The starting design is an 87-residue helical minibinder that lays its first two helices across the strands and loops of its target, an AA1-like domain-containing protein from Didymella. Every structure and outcome here is computed, and no binding has been measured.

Target sequence: MRFHLSTVILALLSLAACAPSADVTNTDVSRTVDIRAGEPAAAAQAPRAAPSSFLVQSFEVWMPFPLYKGSMKSRAIFEVSMFPSVADWSATCWTTTSETLCDPNVWYNCTVSAENERVMFRFGQDLTSVDIKRRWTYGETTMTVTASEPAVWNEGMNPQRQNVTVSQWGKCYKRPNGWKLDWKTMVG

Starting binder sequence: SKKEKIKDEINELLAKLHFVKRIVSKKTGGKPSEEIQEKFQKAREVALKILNTYMESDDISEEVLKEIKSLMKKYLKIMKIILKLAQ

The two are predicted to dock like this:
């Protein structure tokens, strides 16, 4: 039987991507979102402070080394919610690009359920920061909130501190625990 | 194109997750059961697999398309189960 070239390429890209193993599908993601998944009643029961940050979950970015940029695409995926939680609001942010992923002049769209809402993200150069912007309409008022957070990446050998995996093709950046991005601006 | 059409279908699927979360919050008074929460987490894992499969492919072969469609059906089945549990 002859192999399809695209099948071989997919297998090679999977090996080069964010450590494509059982650990990539590890359920530790559920632990990093304990605020939402483990405490569903807390958002509805107690009086809570108004939201002041985004909570980023299941953060994963893969970027090929410059040598392989022409044959491999960068990709990003993560979930966003409010902290404290608001009405179980969330968004899925994802992109793939053959261009420079971490370009502070480029905003990417997230997927939301409401048409009167737009959520976008961008990365600072070399993934040194993550910015999230949400614009939504409440009545006749349009609210815009922006969060910007420096990101620190550790390629060390300590599994508890390591959040970057380096392969022969590129780097995989993961944050398994929830990551708070405090709001920097709010305009309404 | 075939890849752009699948991208649109994936985004529609992801929007359903967020819509179902809102419905469940309303029906449970913001207090979904642990079983519902586990189903949401499982659905999120399926969605992640759909996205990784899509993003790892430059061209969507028939084999990759079948895998993505199969995962989409699994996702929608989980959403239906969640809505039943929230009744």
């Amino acid at each position: 039987m002859r192999f399809h070239l695209s099948t071989v390429i997919l297998a090679l890209l999977s090996l080069a991507a964010c450590a494509p193993s059982a650990d990539v599908t590890n359920t530790d993601v559920s632990r990093t979102v304990d605020i939402r998944a483990g405490e569903p009643a807390a958002a509805a029961q107690a009086p809570r402070a108004a939201p002041s940050s985004f909570l980023v979950q299941s953060f994963e970015v893969w970027m090929p080394f410059p040598l392989y940029k022409g044959s491999m695409k960068s990709r990003a995926i993560f979930e966003v919610s409010m902290f404290p939680s608001v009405a179980d609001w969330s968004a899925t942010c994802w992109t793939t690009t053959s261009e420079t992923l971490c370009d502070p002049n480029v905003w990417y769209n997230c997927t939301v359920s409401a048409e009167n809402e737009r959520v976008m993200f961008r990365f600072g150069q070399d993934l040194t920061s993550v910015d999230i912007k949400r614009r939504w309409t409440y009545g006749e008022t349009t609210m815009t909130v922006t969060a910007s957070e420096p990101a620190v990446w550790n390629e060390g050998m300590n599994p508890q501190r390591q959040n970057v995996t380096v392969s022969q093709w590129g780097k995989c950046y993961k944050r398994p625990n929830g990551w708070k991005l405090d709001w920097k601006t709010m305009v309404g | 194109s075939k890849k752009e059409k699948i991208k649109d279908e994936i985004n529609e699927l992801l929007a359903k997750l967020h819509f179902v979360k809102r419905i469940v919050s309303k029906k449970t008074g913001g207090k979904p059961s642990e079983e519902i929460q586990e189903k949401f987490q499982k659905a999120r894992e399926v969605a992640l697999k759909i996205l990784n499969t899509y993003m790892e492919s430059d061209d969507i072969s028939e084999e990759v398309l079948k895998e993505i469609k199969s995962l989409m059906k699994k996702y929608l089945k989980i959403m239906k189960i969640i809505l039943k549990l929230a009744q």

From binder helix 1, Lys7 rests on target Trp94, and Leu14 on target Thr92 and Thr111. Hydrogen bonds join binder Asn11 to target Trp94 and Thr111, binder His18 to target Ser90 and Thr92, and binder Ser25 to target Asp88. From helix 2, Leu48, Leu51, Tyr54 and Met55 together cover target Arg75, Ile77, Trp94 and Thr96, while binder Glu56 forms a salt bridge with that arginine.

All mutations are in the binder. Each variant is built on, and compared with, the best design so far, called the incumbent.

## Variant 1

Problem: What happens with Lys31Asp in a loop and Leu51Phe in helix 2?

Solution: The predicted effect is negative. Lys31 only grazes target Pro40 and Ala41, whereas Leu51 fits against target Ile77 and Trp94. The variant cannot be placed reliably. A bulky ring may crowd that spot, but the charge reversal could also be responsible.

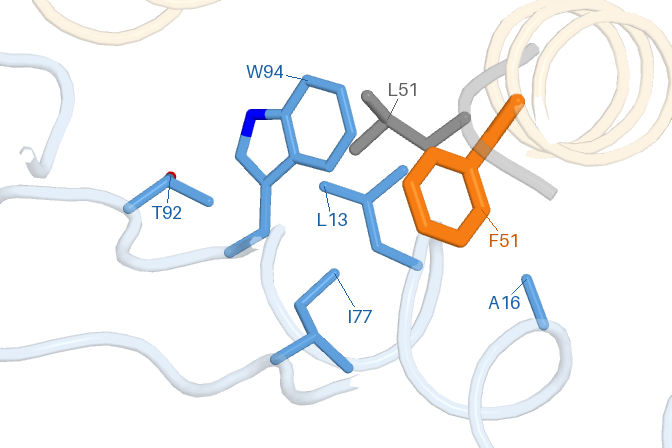
Leu51Phe near target Ile77, Thr92 and Trp94, with the old side chain gray, the new one orange and target residues blue. These views use one predicted model apiece and draw its polar contacts as dashes; some don't hold up in repeat predictions, and the text doesn't count them.

## Variant 2

Problem: How does Asn11Gln, in helix 1, fare?

Solution: Its predicted effect is neutral. The pose shifts, and the longer amide leans on target Trp94, giving up asparagine's hydrogen bonds to target Trp94 and Thr111. Those bonds appear replaceable. Asn11 stays.

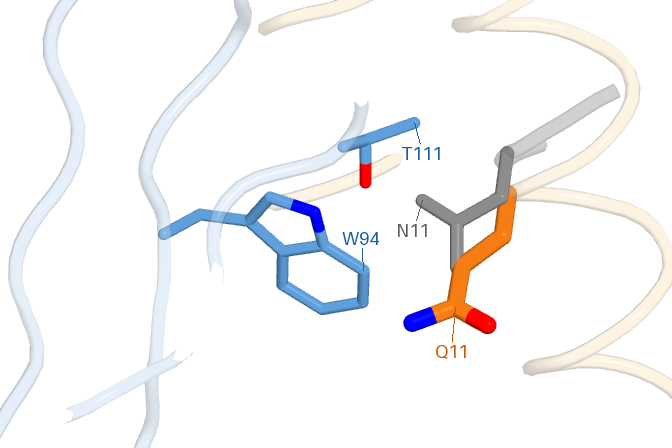
Asn11Gln with target Trp94 and Thr111.

## Variant 3

Problem: What follows from pairing Asn11Phe with Glu56Gln in helix 2?

Solution: The pair has a strongly negative predicted effect. Phenylalanine cannot make Asn11's hydrogen bonds, and uncharged glutamine cannot form the salt bridge to target Arg75. No dependable pose emerges, and the two contributions cannot be separated.

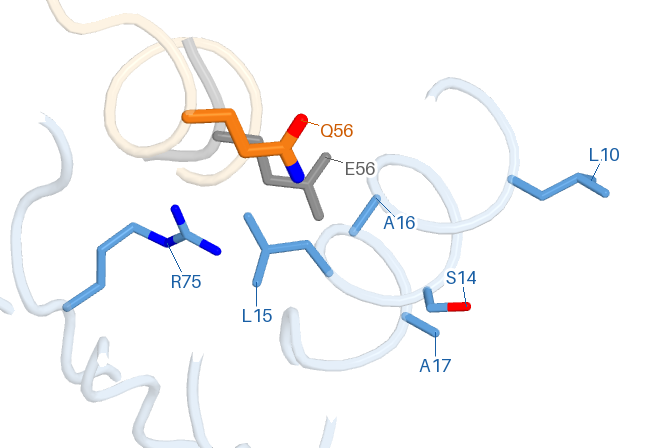
Glu56Gln near target Arg75, Ser14 and Leu15.

## Variant 4

Problem: What does Lys7Leu do in helix 1?

Solution: The predicted effect is strongly negative. Lys7 lies against target Trp94, but with leucine the binder has no clear placement. Lysine's flexible chain may cover the ring while keeping its charged tip in water, which leucine cannot imitate.

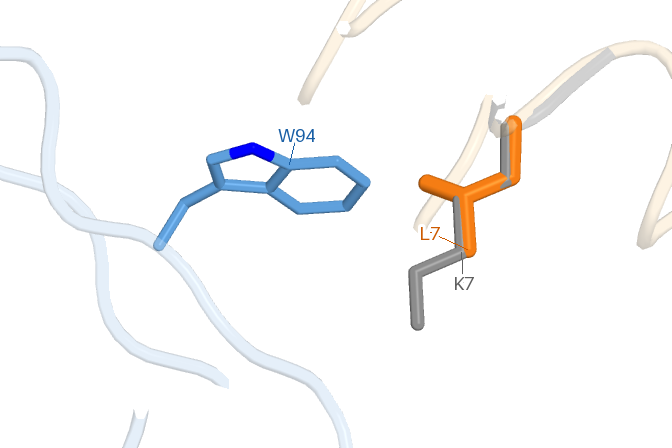
Lys7Leu, overlaid on the earlier pose, with target Trp94.

## Variant 5

Problem: And Lys7Ile at the same position?

Solution: Here the predicted effect is negative. The binder shifts, and isoleucine keeps no consistent contact with target Trp94 or any other residue. Both shorter, branched hydrocarbons seem poor substitutes for lysine, which is retained.

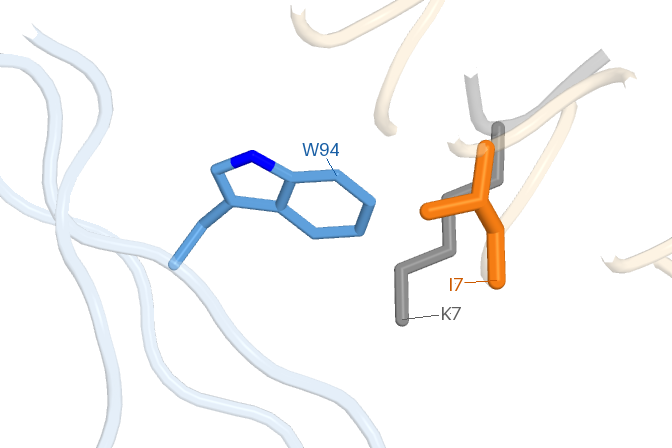
Lys7Ile with target Trp94.

## Variant 6

Problem: How do Leu14Ser in helix 1 and Met55Tyr in helix 2 fare together?

Solution: Their predicted effect is strongly negative. Leu14 covers target Thr92 and Thr111, and Met55 nestles among target Arg75, Trp94 and Thr96. The variant's pose is uncertain. Serine may leave a gap and tyrosine may be too large, though this pair tests neither idea alone.

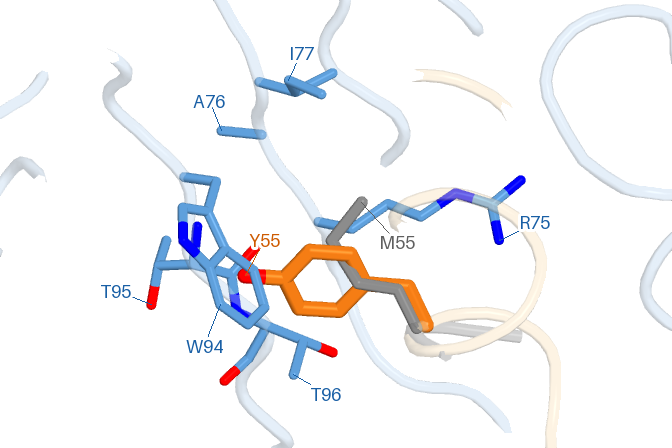
Met55Tyr, overlaid on the earlier pose, with target Arg75, Trp94 and Thr96.

## Variant 7

Problem: What comes of the loop mutation Asp58Pro?

Solution: A neutral effect is predicted. Asp58 merely brushes target Lys73, and proline makes no lasting contact in the shifted pose. This peripheral charge seems to contribute little. The incumbent is unchanged.

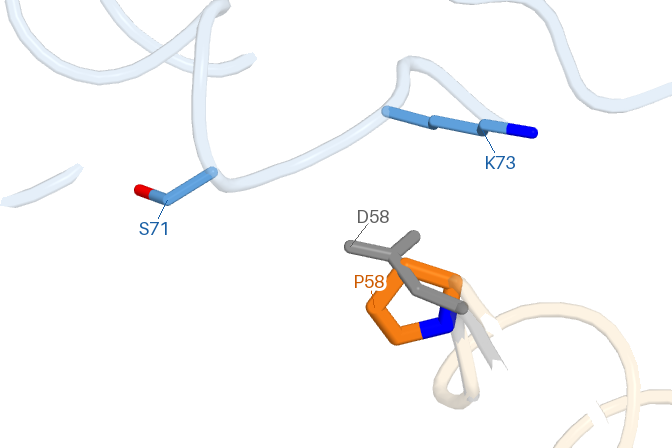
Asp58Pro near target Ser71 and Lys73.

## Variant 8

Problem: How does Leu17Tyr, in helix 1, compare?

Solution: The predicted effect is positive, making this the new incumbent. Neither residue touches the target consistently, so direct contacts do not explain the gain. The pose does move, and the larger ring might influence how the helices sit.

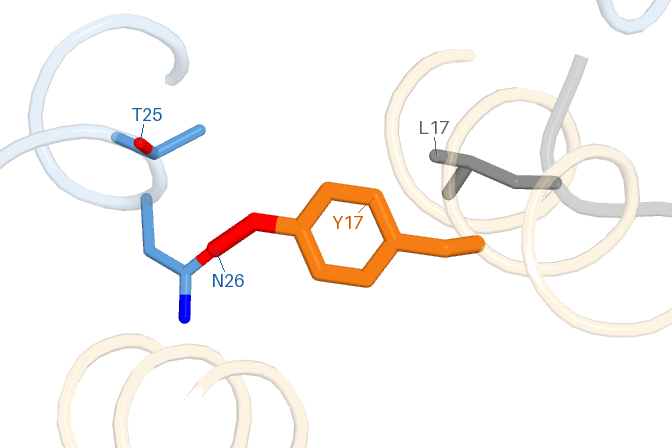
Leu17Tyr with target Thr25 and Asn26.

## Variant 9

Problem: What if the reversion Tyr17Leu accompanies Met55Asn?

Solution: The predicted effect is strongly negative. Tyr17 has no regular target partner, while Met55 meets target Arg75, Trp94 and Thr96. This variant is simply the starting design plus Asn55, yet it lacks a reliable pose. That points to the short, polar asparagine as a poor filler for methionine's space. Tyr17 and Met55 stay.

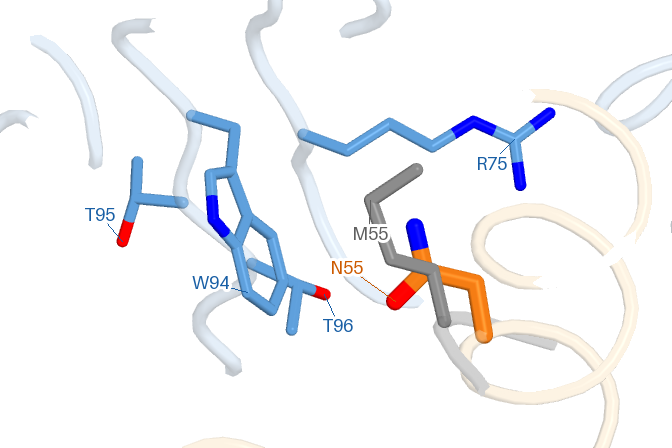
Met55Asn, overlaid on the earlier pose, with target Arg75, Trp94 and Thr96.

## Variant 10

Problem: What is the result of Ala15Asn in helix 1?

Solution: A strongly negative effect is predicted. Ala15 just skims the target loop of Thr111, Val112 and Ser113, and with asparagine no convincing complex forms. There may be room for little beyond a methyl group, and asparagine is also a poorer helix former.

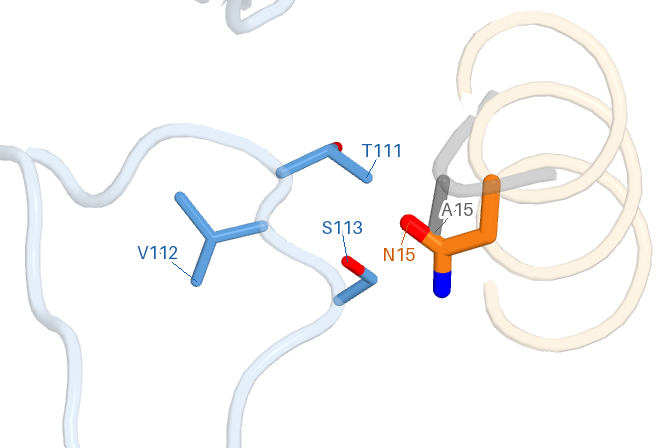
Ala15Asn with target Thr111, Val112 and Ser113.

## Variant 11

Problem: What does Glu56Ala do on its own?

Solution: The predicted effect is neutral. In the incumbent, Glu56 already has only glancing contact with target Leu12 and Arg75. Alanine loses that as the pose shifts, suggesting the charge is dispensable here. Glu56 is nevertheless kept.

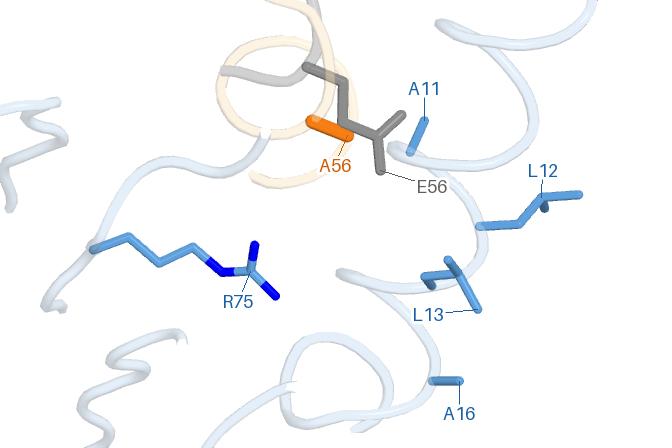
Glu56Ala near target Leu12 and Arg75.

## Variant 12

Problem: How does helix 2 respond to Leu51Val?

Solution: Again the predicted effect is neutral. The smaller valine keeps target Trp94 but loses target Ile77. The pose adjusts and binder Asn52 meets target Pro20, perhaps compensating. Leu51 remains.

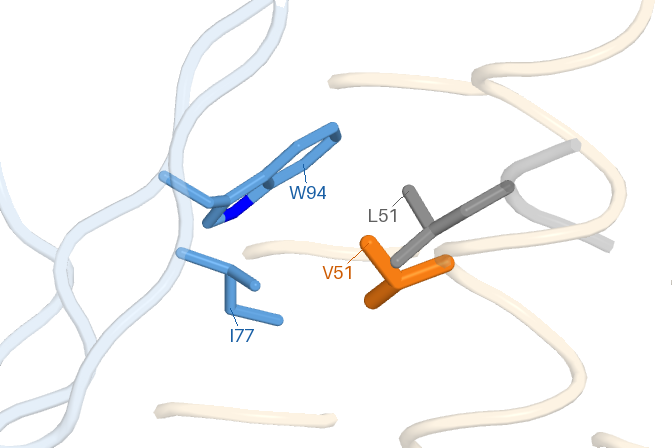
Leu51Val with target Ile77 and Trp94.

## Variant 13

Problem: What happens when Asn11Gln is combined with Asn52Lys in helix 2?

Solution: The predicted effect is positive, and both mutations enter the incumbent. Gln11 again trades hydrogen bonds for contact with target Trp94. Where Asn52 had no steady partner, the long, positive Lys52 forms a salt bridge with target Glu60. The shifted pose also brings binder Lys21 against target Asp88 and binder Met55 against target Ile77. Since Asn11Gln was neutral earlier, the salt bridge is a plausible cause, but Lys52 is not tested alone.

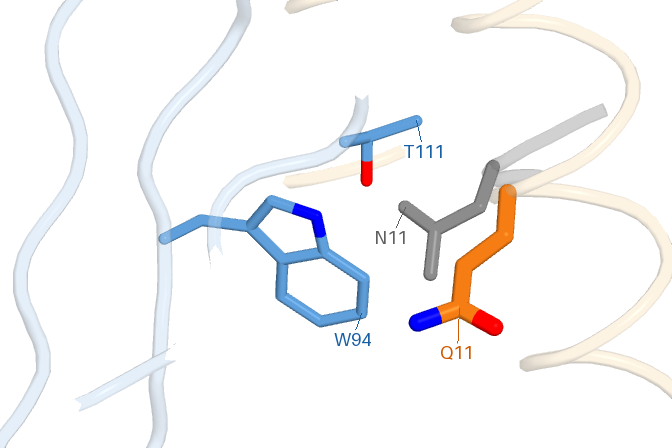
Asn11Gln with target Trp94 and Thr111.

## Variant 14

Problem: What do Leu14Gln and Lys27Leu, both in helix 1, produce?

Solution: Their predicted effect is strongly negative. Gln14 keeps leucine's contacts with target Thr92, Trp94 and Thr111 and even hydrogen-bonds to the last two. However, the binder moves, parting its Gln11 from target Trp94 and its Met55 from target Ile77. Burying an amide may cost more than its bonds repay, although position 27, which has no stable target contact before or after, cannot be excluded.

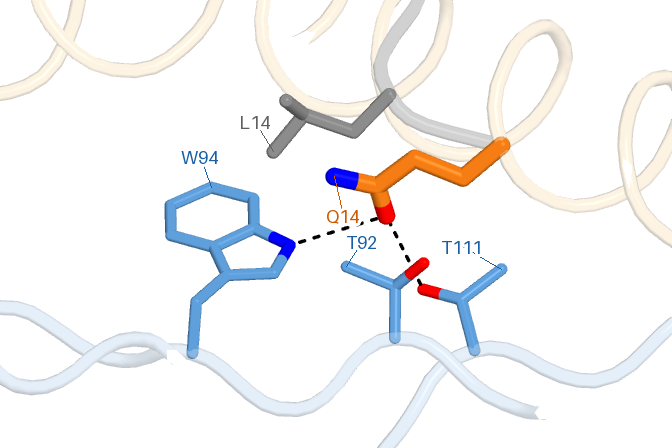
Leu14Gln with target Thr92, Trp94 and Thr111.

## Variant 15

Problem: Does Gln37Lys, in helix 2, make a difference?

Solution: The effect is predicted to be neutral. The pose shifts, but neither side chain holds a target contact, so the added charge apparently finds no partner. The incumbent stands.

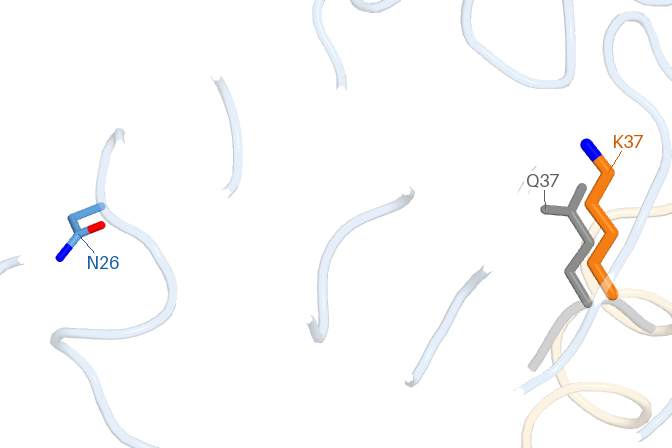
Gln37Lys with target Asn26.

## Variant 16

Problem: How does Leu14Ser fare by itself?

Solution: Alone, it has a strongly negative predicted effect. Leucine spans target Thr92, Trp94 and Thr111, and with the small, polar serine the binder finds no settled position. Leucine's nonpolar shape appears important to this patch.

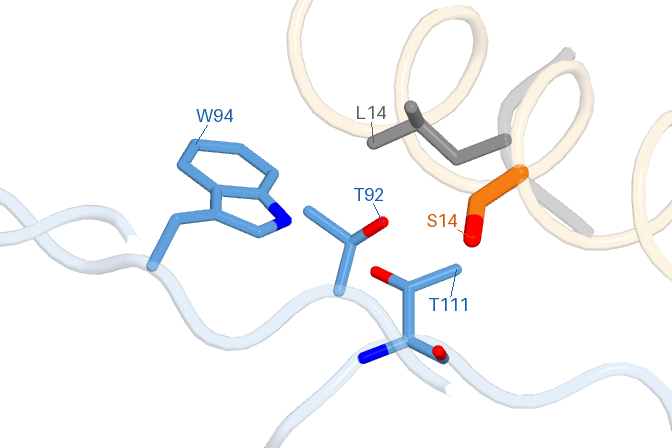
Leu14Ser, overlaid on the earlier pose, with target Thr92, Trp94 and Thr111.

## Variant 17

Problem: What about Leu14Phe with Tyr54Ser in helix 2?

Solution: The predicted effect is strongly negative. Both Leu14 and Tyr54 touch target Trp94, and replacing them leaves no trustworthy pose. Phenylalanine may overfill leucine's space, or serine may uncover the tryptophan, but neither mutation is isolated.

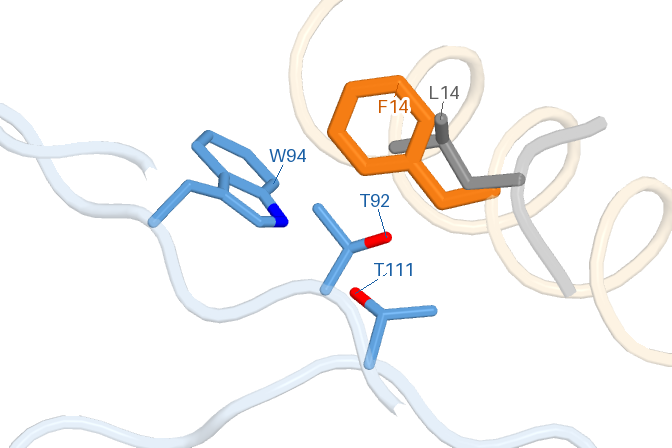
Leu14Phe with target Thr92, Trp94 and Thr111.

## Variant 18

Problem: What does Met55Leu do in helix 2?

Solution: The predicted effect is positive, and the variant becomes the incumbent. Met55 contacts target Arg75, Ile77 and Trp94. In the adjusted pose, leucine keeps the arginine and tryptophan and exchanges target Ile77 for Thr96. It offers similar nonpolar bulk with less flexibility, which may suit a site where variants carrying tyrosine or asparagine fare badly.

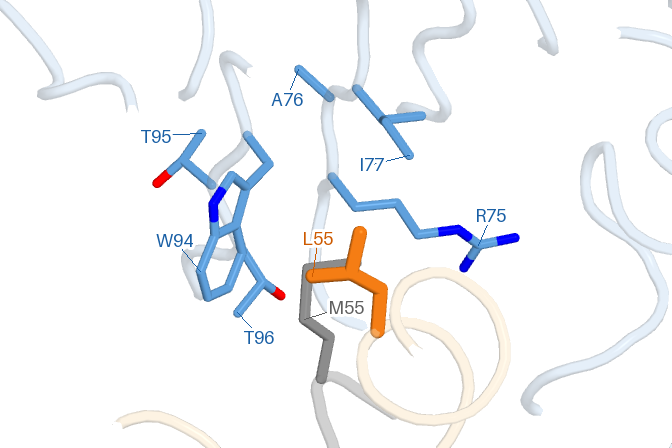
Met55Leu with target Arg75, Ile77, Trp94 and Thr96.

## What the predictions favor

The best design carries Asn11Gln, Leu17Tyr, Asn52Lys and Met55Leu. It is predicted to be far better than the start, with a confidently modelled interface.

Final binder sequence: SKKEKIKDEIQELLAKYHFVKRIVSKKTGGKPSEEIQEKFQKAREVALKILKTYLESDDISEEVLKEIKSLMKKYLKIMKIILKLAQ

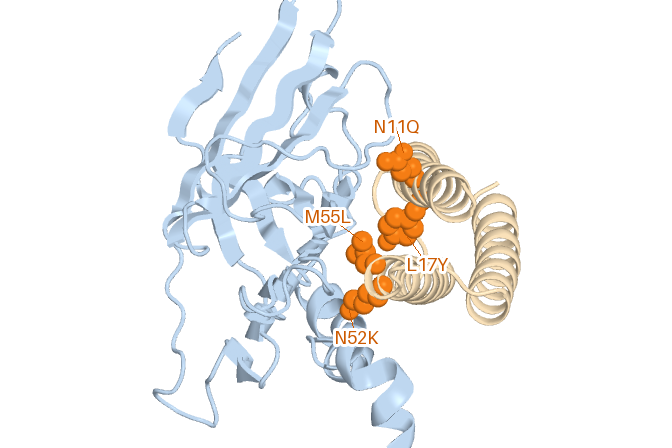
The final complex, with the target pale blue, the binder pale orange and side chains that differ from the start as orange spheres.

The predictions favor surrounding target Trp94 with binder residues 7, 11, 14, 51, 54 and 55. Positions 14 and 55 do best with leucine, and position 7 with lysine. Position 11 accepts either amide, and position 51 accepts leucine or valine. Tyr54 is never varied alone. Away from direct contact, tyrosine is preferred to leucine at position 17, for unclear reasons.

Polar contacts border this core. Binder Lys52 pairs with target Glu60, binder Arg44 with target Glu79 and Ser58, binder His18 with target Ser90 and Thr92, and binder Ser25 with target Asp88. Of these, only position 52 is varied, so the importance of the others is untested. Binder positions 37, 56 and 58 tolerate the single mutations tried.

The predictions argue against leucine or isoleucine at binder position 7, serine at 14, and asparagine at 15 or 55. Glutamine at 14 and aromatic rings at 11, 14, 51 or 55 also warrant caution, though each appears only alongside a second mutation.